# Tuning an antibody Fv against a Collimonas fungivorans BON domain protein

The target, a BON domain protein or one domain of it: MAGNPPSAAVSTAVDDSIITAKVKAGLLHSGDLKNLDLQVQTQNHEVTLSGFADNRAQVDTSIVVAKAVDRVTSVVNHIVIKK

The starting Fv: VH: EVQLVQSGAEVKKPGASVKVSCKASGYLFFLSYTYWVRQAPGQGLEWIGEIDIFLLTTNFNEKFKSRATLTVDTSTSTAYLELSSLRSEDTAVYYCARDYGMAYWGQGTLVTVSS VL: DIQMTQSPSSLSASVGDRVTITCKASQNIDKWLAWFQQKPGKAPKGLIYSATKLQSGVPSRFSGSGSGTDFTLTISSLQPEDFATYYCQQSYSKNRTFGQGTKVEIK

Folding the sequences together gives this model.
């Protein structure tokens, strides 16, 4: 185990997959957000949100959802507000 | 703003159990990752364990694994720590904290174990 | 377990001073290091996560650096509200561990 993480540590790729699943689940659970077609990408514990929203409140809520997920280190907002 | 509100102080005898509650504000409870930390008088911080509310999985400090139980009630947005077989060295302030930034901590619950 | 050793255990400083606190891990913990501030009688609060990233609402005079085994918390210009005890914590392993704390006192 010297030079390698302890057995409790997980690879970045596994973490990123779990993070993406949790963010997507949170977006679908949120009543204001579930009808939006938002995309979620996670790389090296950084979540990128993209797609379209109707207003700033939806964008802000999406960022809060992503930040609530464990092991997320940053959230990049690329969501475009329509209108 | 996230708030974590814990149950009140407890006085217990050795051998008893205590159950500390931690109520979280907000609809994101099921995404929350709840940590439990304690601080004995005049001492530093000691991690007890954690629960991933989404996966319902737990990890414990080995020191507490046989005596600690972490549970959640999603209908009330409340996490619980139960510590059994209490000893005088378990006297401490017990904190809950929310993961991602661990910026948010409960106010603490003093548990005093004395004969 | 991964041991986290802070240095110094206490220090005295004046308002305006630059303060540095170090934290050494007993093995490589990559970037999985957080810093916390605790005032007497209060719950801790998070300052820095992922070694270098500032928590929302934390003043920019706080900064973190390091990776691997050696980490530093810096307060560029100490303010009266910064007198507190500071803790590092690793979250690299399953069994999270804290440093023993560094008390920053007014000189």
């Amino acid at each position: 185990m010297a030079g390698n993480p302890p057995s409790a540590a997980v690879s970045t790729a596994v973490d990123d997959s779990i993070i993406t699943a949790k963010v997507k689940a949170g977006l679908l659970h949120s009543g204001d957000l579930k009808n939006l077609d938002l995309q979620v990408q996670t790389q090296n514990h950084e979540v990128t949100l993209s797609g379209f929203a109707d207003n700033r409140a939806q964008v802000d809520t999406s960022i809060v959802v992503a930040k609530a997920v464990d092991r997320v280190t940053s959230v990049v907002n690329h969501i475009v507000i329509k209108k | 703003e996230v708030q974590l509100v814990q149950s009140g102080a407890e006085v217990k005898k050795p051998g008893a159990s205590v159950k500390v509650s931690c109520k979280a504000s907000g609809y994101l409870f099921f995404l929350s990752y709840t940590y439990w930390v304690r601080q004995a008088p005049g001492q530093g911080l000691e991690w007890i364990g954690e629960i991933d509310i989404f996966l319902l999985t737990t990890n414990f400090n080995e020191k507490f694994k046989s005596r600690a139980t972490l549970t959640v009630d999603t209908s009330t947005s409340t996490a619980y720590l139960e510590l059994s077989s209490l000893r005088s060295e378990d006297t401490a302030v017990y904190y809950c904290a929310r993961d991602y930034g661990m910026a948010y901590w409960g106010q603490g619950t003093l548990v005093t174990v004395s004969s | 377990d991964i041991q986290m050793t802070q240095s110094p255990s206490s220090l005295s400083a004046s308002v305006g001073d630059r303060v540095t606190i170090t934290c050494k891990a007993s093995q490589n913990i990559d970037k999985w290091l957080a810093w916390f501030q605790q005032k007497p009688g209060k719950a801790p609060k998070g300052l820095i996560y992922s070694a270098t990233k500032l928590q929302s609402g934390v003043p920019s005079r706080f900064s973190g650096s390091g990776s691997g085994t050696d980490f530093t918390l810096t307060i560029s210009s100490l303010q009266p509200e910064d007198f507190a005890t500071y803790y590092c914590q690793q979250s690299y392993s399953k069994n999270r561990t804290f440093g023993q704390g560094t008390k920053v006192e007014i000189k």

The site comprised two helical stretches of the target, Ile18 to His29 and Val64 to Ala68, and nearby loop residues including Asp70, Arg71 and Thr73. All structures and binding effects here were predicted, not measured.

Antibody residues are labelled heavy or light, unlabelled residues are the target's, and numbering is sequential along each chain. The parent means the best design at that point.

## The edges and the helical face

The first variant changed heavy aspartate 99 to leucine and light tyrosine 92 to histidine. The aspartate had grazed Asp70, and the tyrosine had rested on Pro5. Predicted affinity held steady, so the parent stayed. The leucine still grazed Asp70 and the histidine brushed Ala8, suggesting that neither original side chain was essential.

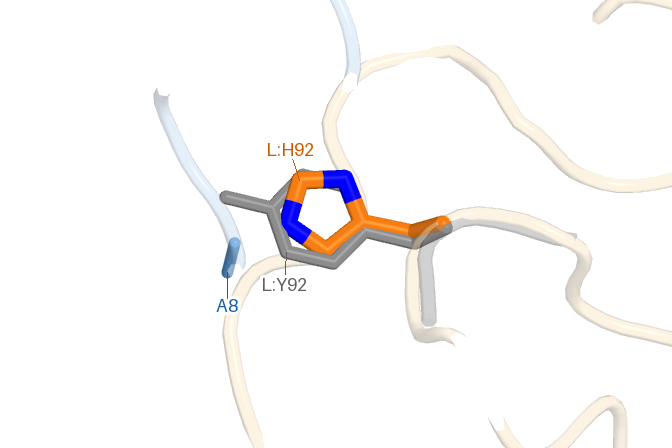
Light tyrosine 92 to histidine near Ala8, with the old binder overlaid on the new pose (old side chain gray, new orange, target blue). Here and below, any dashes link polar atoms that lie close in one sampled model; the description keeps to bonds found in a majority of the models.

Next came heavy tyrosine 27 to glutamine and heavy phenylalanine 54 to tyrosine. The former had skimmed Ser30 and Thr61, while the latter lay against Lys22 and Ala25. This sequence bound with unchanged tightness in the model and was set aside. Heavy Gln27 made no lasting contact, and heavy Tyr54 kept Lys22.

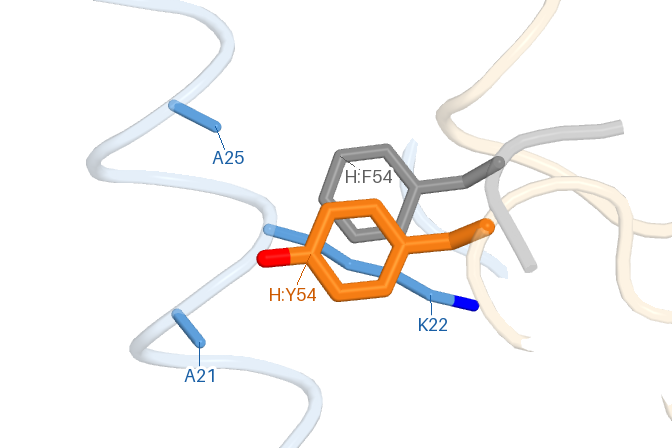
Heavy phenylalanine 54 to tyrosine beside Ala21, Lys22 and Ala25.

Heavy leucine 28 to phenylalanine was paired with light lysine 53 to arginine. The leucine had covered Val64, Val65 and Ala68, and the lysine had leaned on Thr73. The pair had little effect on predicted binding and was not kept. Heavy Phe28 covered Val65 and Ala68, while light Arg53 skimmed Thr73 and Ser74. Extra bulk apparently bought nothing.

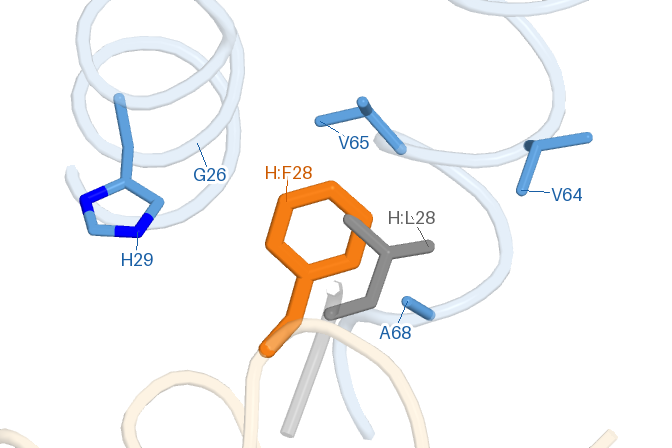
Heavy leucine 28 to phenylalanine among Gly26, His29, Val64, Val65 and Ala68.

Heavy phenylalanine 30 to isoleucine and heavy tyrosine 100 to phenylalanine altered one ring lying on His29 and another on Lys67 and Val72. This variant was predicted to bind much like the parent, which stayed. The pose shifted, leaving heavy Ile30 just reaching His29 and heavy Phe100 on Ala68. Repacking may have offset the losses.

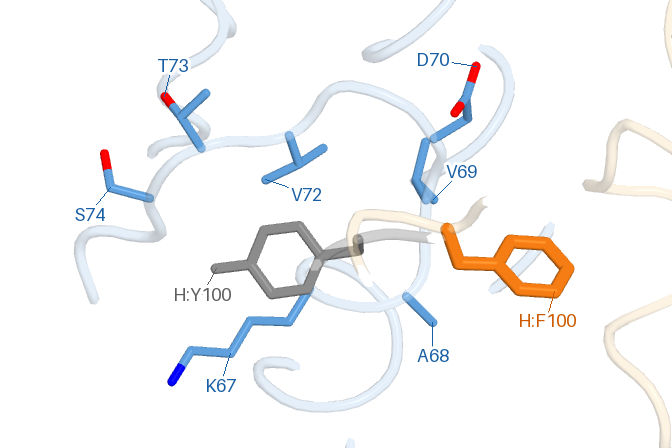
Heavy tyrosine 100 to phenylalanine near Lys67, Ala68, Asp70 and Val72.

## Around Lys22 and Asp70

Heavy aspartate 52 to asparagine came with heavy tyrosine 100 to leucine. The aspartate had formed a salt bridge with Lys22, and the tyrosine had covered Lys67 and Val72. The prediction was weaker binding, and both were dropped. No reliable pose emerged, so blaming the lost charge or the lost ring would be a guess.

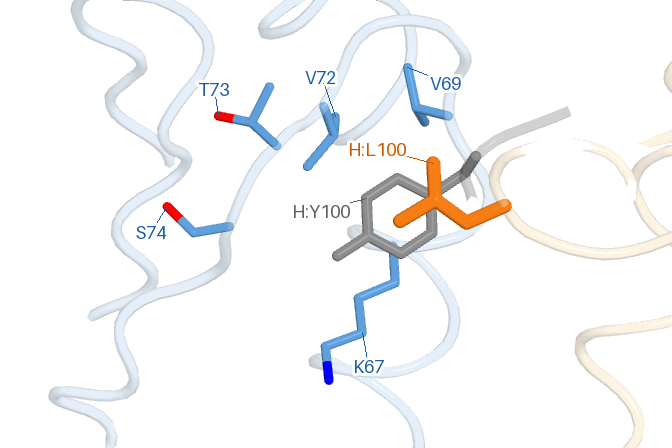
Heavy tyrosine 100 to leucine near Lys67, Val69, Val72 and Thr73.

Heavy tyrosine 33 to asparagine and light tyrosine 49 to threonine replaced rings resting on Asp70 and Thr73, respectively. Modelled binding appeared enhanced, and this became the parent. Heavy Asn33 stayed against Asp70 and added a backbone hydrogen bond to it, while heavy Phe54 gained Ala21. Light Thr49 made no stable contact, and light Lys53 left Thr73. A small polar residue plausibly suited the acidic Asp70, though neither mutation was tested alone.

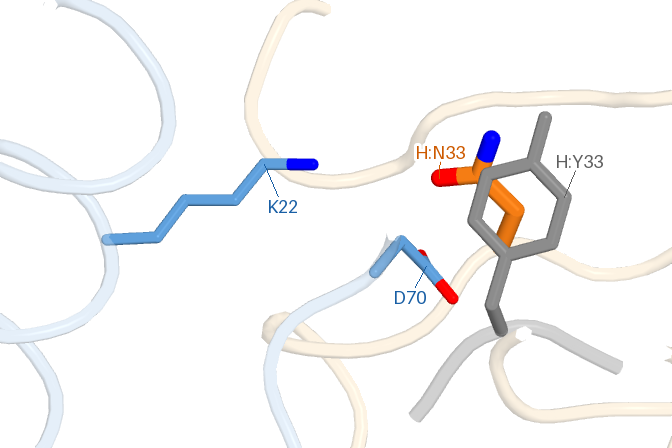
Heavy tyrosine 33 to asparagine with Lys22 and Asp70.

Heavy aspartate 52 to asparagine was then combined with heavy aspartate 99 to glutamate. These aspartates had bridged to Lys22 and grazed Asp70, respectively. Computed affinity went down, and the parent stayed. Neither new residue held a contact, and the pose moved, pulling heavy Phe30 off Ala25 and His29. Both variants with heavy Asn52 had now suffered, hinting that the salt bridge mattered.

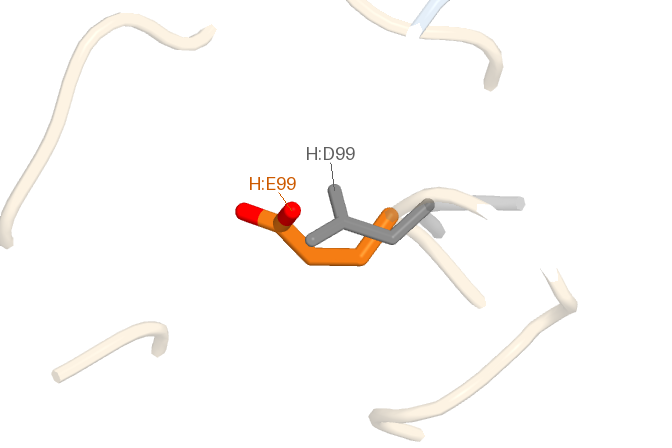
Heavy aspartate 99 to glutamate, with the old binder overlaid on the new pose.

Another variant took heavy phenylalanine 54 to serine and heavy aspartate 99 to tyrosine. The ring had spanned Ala21, Lys22 and Ala25, and the aspartate had skirted Asp70. The sequence was predicted to bind about as tightly as before and was not adopted. Heavy Ser54 kept only Lys22, heavy Tyr99 found no steady partner, and heavy Tyr100 moved from Asp70 and Arg71 to Lys67 and Ala68. A loss and a gain may have cancelled.

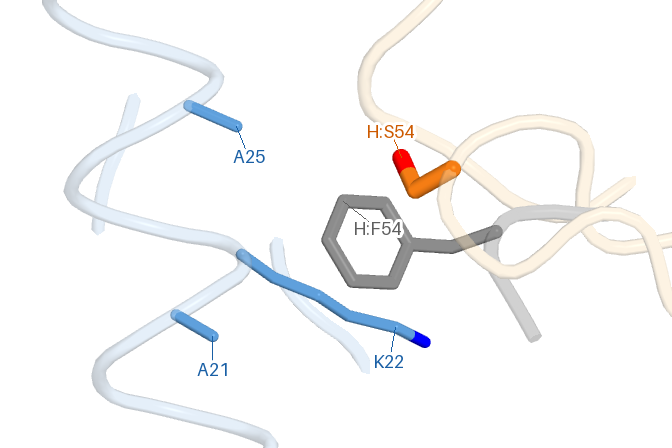
Heavy phenylalanine 54 to serine beside Ala21, Lys22 and Ala25.

## Heavy CDR1 and CDR3 along the helices

Heavy tyrosine 27 to valine accompanied heavy phenylalanine 30 to tyrosine. The first had brushed Ser30, and the second had sat on Ala25 and His29. The mutations had no clear effect on computed binding and were left behind. Heavy Val27 made no persistent contact, while heavy Tyr30 hydrogen-bonded to His29 and the Ala25 backbone. Those bonds may only have repaid the cost of taking the hydroxyl out of water.

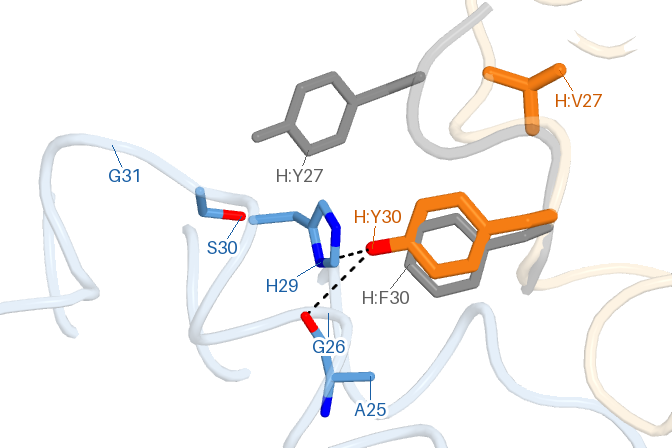
Heavy phenylalanine 30 to tyrosine and heavy tyrosine 27 to valine near Ala25, His29 and Ser30.

Heavy serine 32 to alanine was tried with heavy aspartate 99 to tyrosine. Both old residues had lightly touched Asp70, and the serine also Ala68. This variant was predicted to bind more tightly and became the parent. Heavy Tyr99 settled on Ala68, heavy Ala32 grazed it, and heavy Tyr100 again left Asp70 and Arg71 for Lys67. Less polar surroundings probably suited Ala68, but heavy Tyr99 had brought no net gain alongside heavy Ser54, so it could not take sole credit.

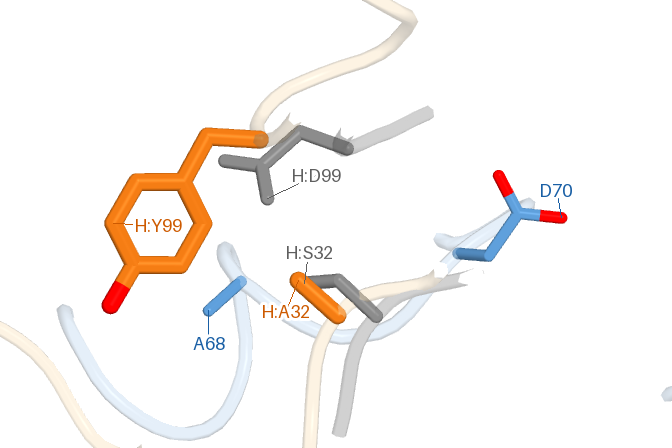
Heavy aspartate 99 to tyrosine and heavy serine 32 to alanine beside Ala68 and Asp70.

Heavy glycine 101 to alanine and light threonine 49 to tyrosine, a reversion, changed two residues without stable target contacts. Predicted binding strengthened greatly, and both were carried forward. In a shifted pose, heavy Ala101 met Lys67 and light Tyr49 skimmed Val72 and Thr73. Heavy Leu28 gained His29, heavy Leu31 traded Lys22 and Gly26 for Ala68, and heavy Asn33 made a backbone hydrogen bond to Asp70 that the immediate parent lacked. The alanine may have stiffened the loop while the ring supported the new seating.

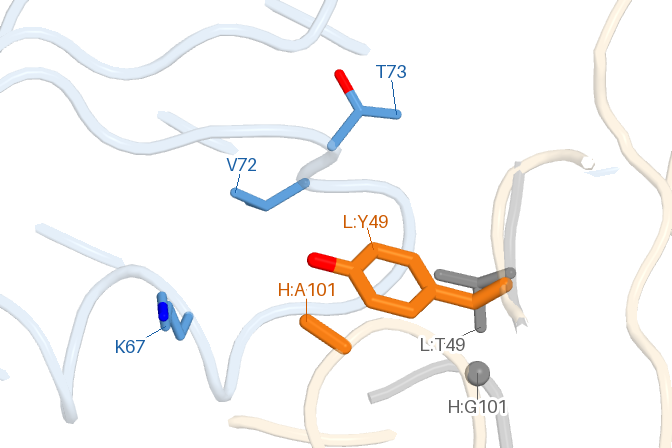
Heavy glycine 101 to alanine and light threonine 49 to tyrosine near Lys67, Val72 and Thr73, with the old binder overlaid on the new pose.

## The light-chain flank

Light tyrosine 49 to valine was joined by light tyrosine 92 to arginine. The first ring had skimmed Val72 and Thr73, and the second had no regular partner. Modelled binding appeared sharply diminished, so the parent stayed. Light Val49 lay on Thr73 and light Arg92 hydrogen-bonded to the Val10 backbone, but the pose moved. Heavy Asn33 lost its backbone bond to Asp70, and heavy Glu50 came close to that like charge. These changes probably outweighed the new bonds.

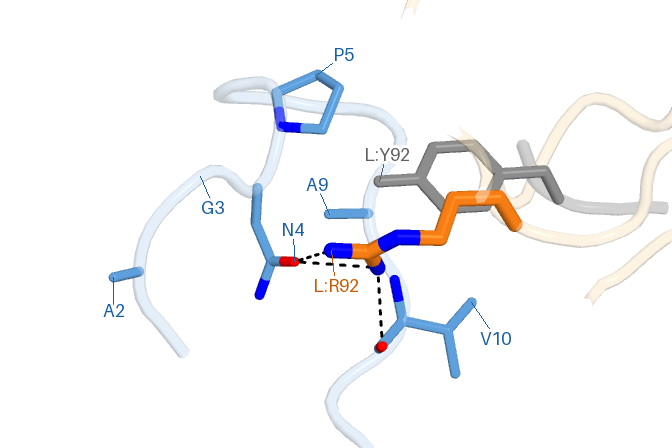
Light tyrosine 92 to arginine near Pro5, Ala9 and Val10.

The same two light tyrosines, 49 at the fringe of Val72 and Thr73 and 92 unengaged, were each changed to phenylalanine. Expected affinity held level, and the parent was retained. Light Phe49 kept the same glancing contacts, and light Phe92 brushed Ala8. Both hydroxyls therefore seemed dispensable.

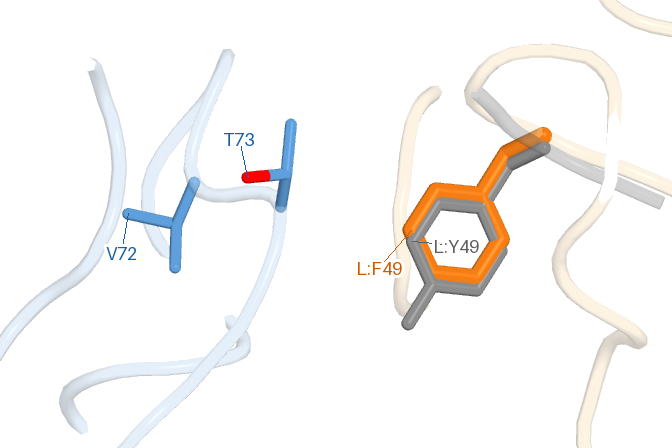
Light tyrosine 49 to phenylalanine beside Val72 and Thr73.

## Heavy CDR2 and its neighbours

Heavy tyrosine 35 to glutamate was paired with heavy phenylalanine 54 to valine. The tyrosine had hydrogen-bonded to Asp70, and the phenylalanine had spanned Ala21, Lys22 and Ala25. This sequence bound far more loosely in the model and was dropped. Heavy Glu35 held no contact, heavy Val54 kept only Lys22, and the pose shifted, with light Arg96 now bridging to Asp70. Since heavy Ser54 had been tolerated earlier, I suspected repulsion between the glutamate and Asp70, although the backgrounds differed.

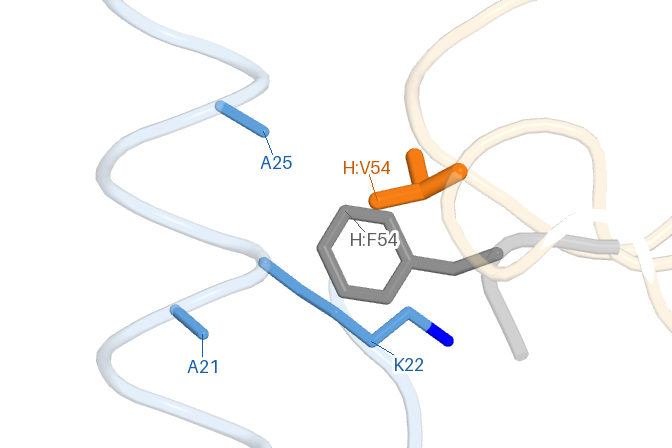
Heavy phenylalanine 54 to valine beside Ala21, Lys22 and Ala25.

Heavy aspartate 52 to glutamate and light serine 50 to asparagine enlarged the partners of Lys22 and Thr73, respectively. Together they weakened predicted binding and were not kept. The salt bridge and the Thr73 contact survived, but heavy Asn33 lost a hydrogen bond to Asp70 and heavy Met102 left Val64. The longer side chains may have disturbed the fit elsewhere.

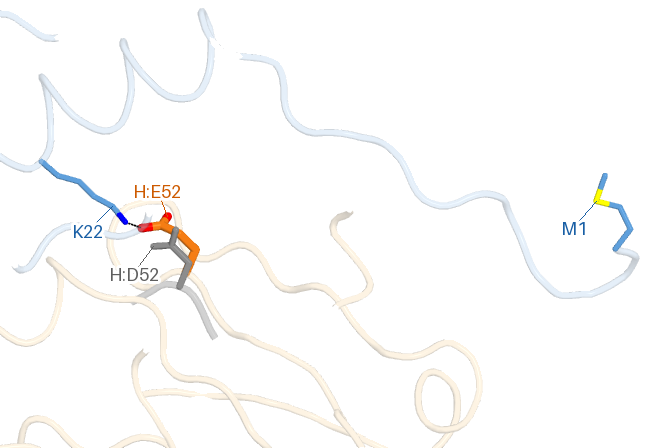
Heavy aspartate 52 to glutamate with Met1 and Lys22.

## The whole interface

The best design was the parent established by heavy glycine 101 to alanine and the return of light Tyr49. It also carried heavy Ala32, Asn33 and Tyr99, and was predicted to bind far better than the start, with a confidently modelled interface.

Its sequence: VH: EVQLVQSGAEVKKPGASVKVSCKASGYLFFLANTYWVRQAPGQGLEWIGEIDIFLLTTNFNEKFKSRATLTVDTSTSTAYLELSSLRSEDTAVYYCARYYAMAYWGQGTLVTVSS VL: DIQMTQSPSSLSASVGDRVTITCKASQNIDKWLAWFQQKPGKAPKGLIYSATKLQSGVPSRFSGSGSGTDFTLTISSLQPEDFATYYCQQSYSKNRTFGQGTKVEIK

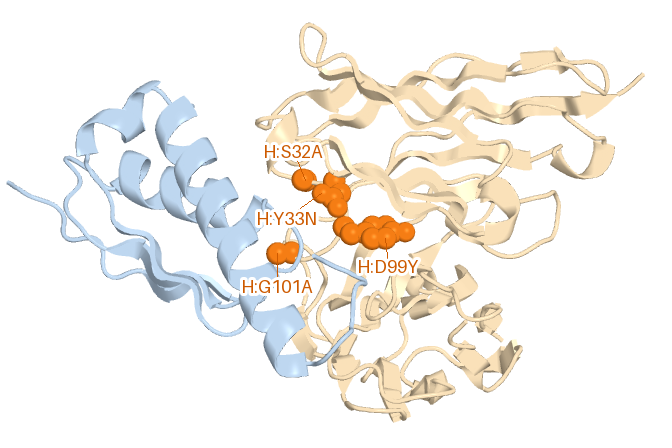
The final complex, with the target pale blue, the binder pale orange and side chains differing from the start as orange spheres.

The predictions favored neutral hydrogen-bonding partners for Asp70, supplied by heavy Asn33 and Tyr35, and a short acid, heavy Asp52, opposite Lys22. Nonpolar side chains covered the helices: heavy Leu28, Phe30 and Phe54 along Ala21 to His29, and heavy Leu31, Ala101 and Met102 along Val64 to Ala68. Heavy Tyr100 and light Trp32 lay against Arg71, and either tyrosine or phenylalanine served at light position 49.

Because mutations came in pairs, the warnings remain inferences. The predictions argued against neutralizing or lengthening heavy Asp52, adding an acid near Asp70, or replacing both rings at light positions 49 and 92 with nonaromatic residues. They favored preserving the hydrogen bonds to Asp70 over collecting new ones at the edges.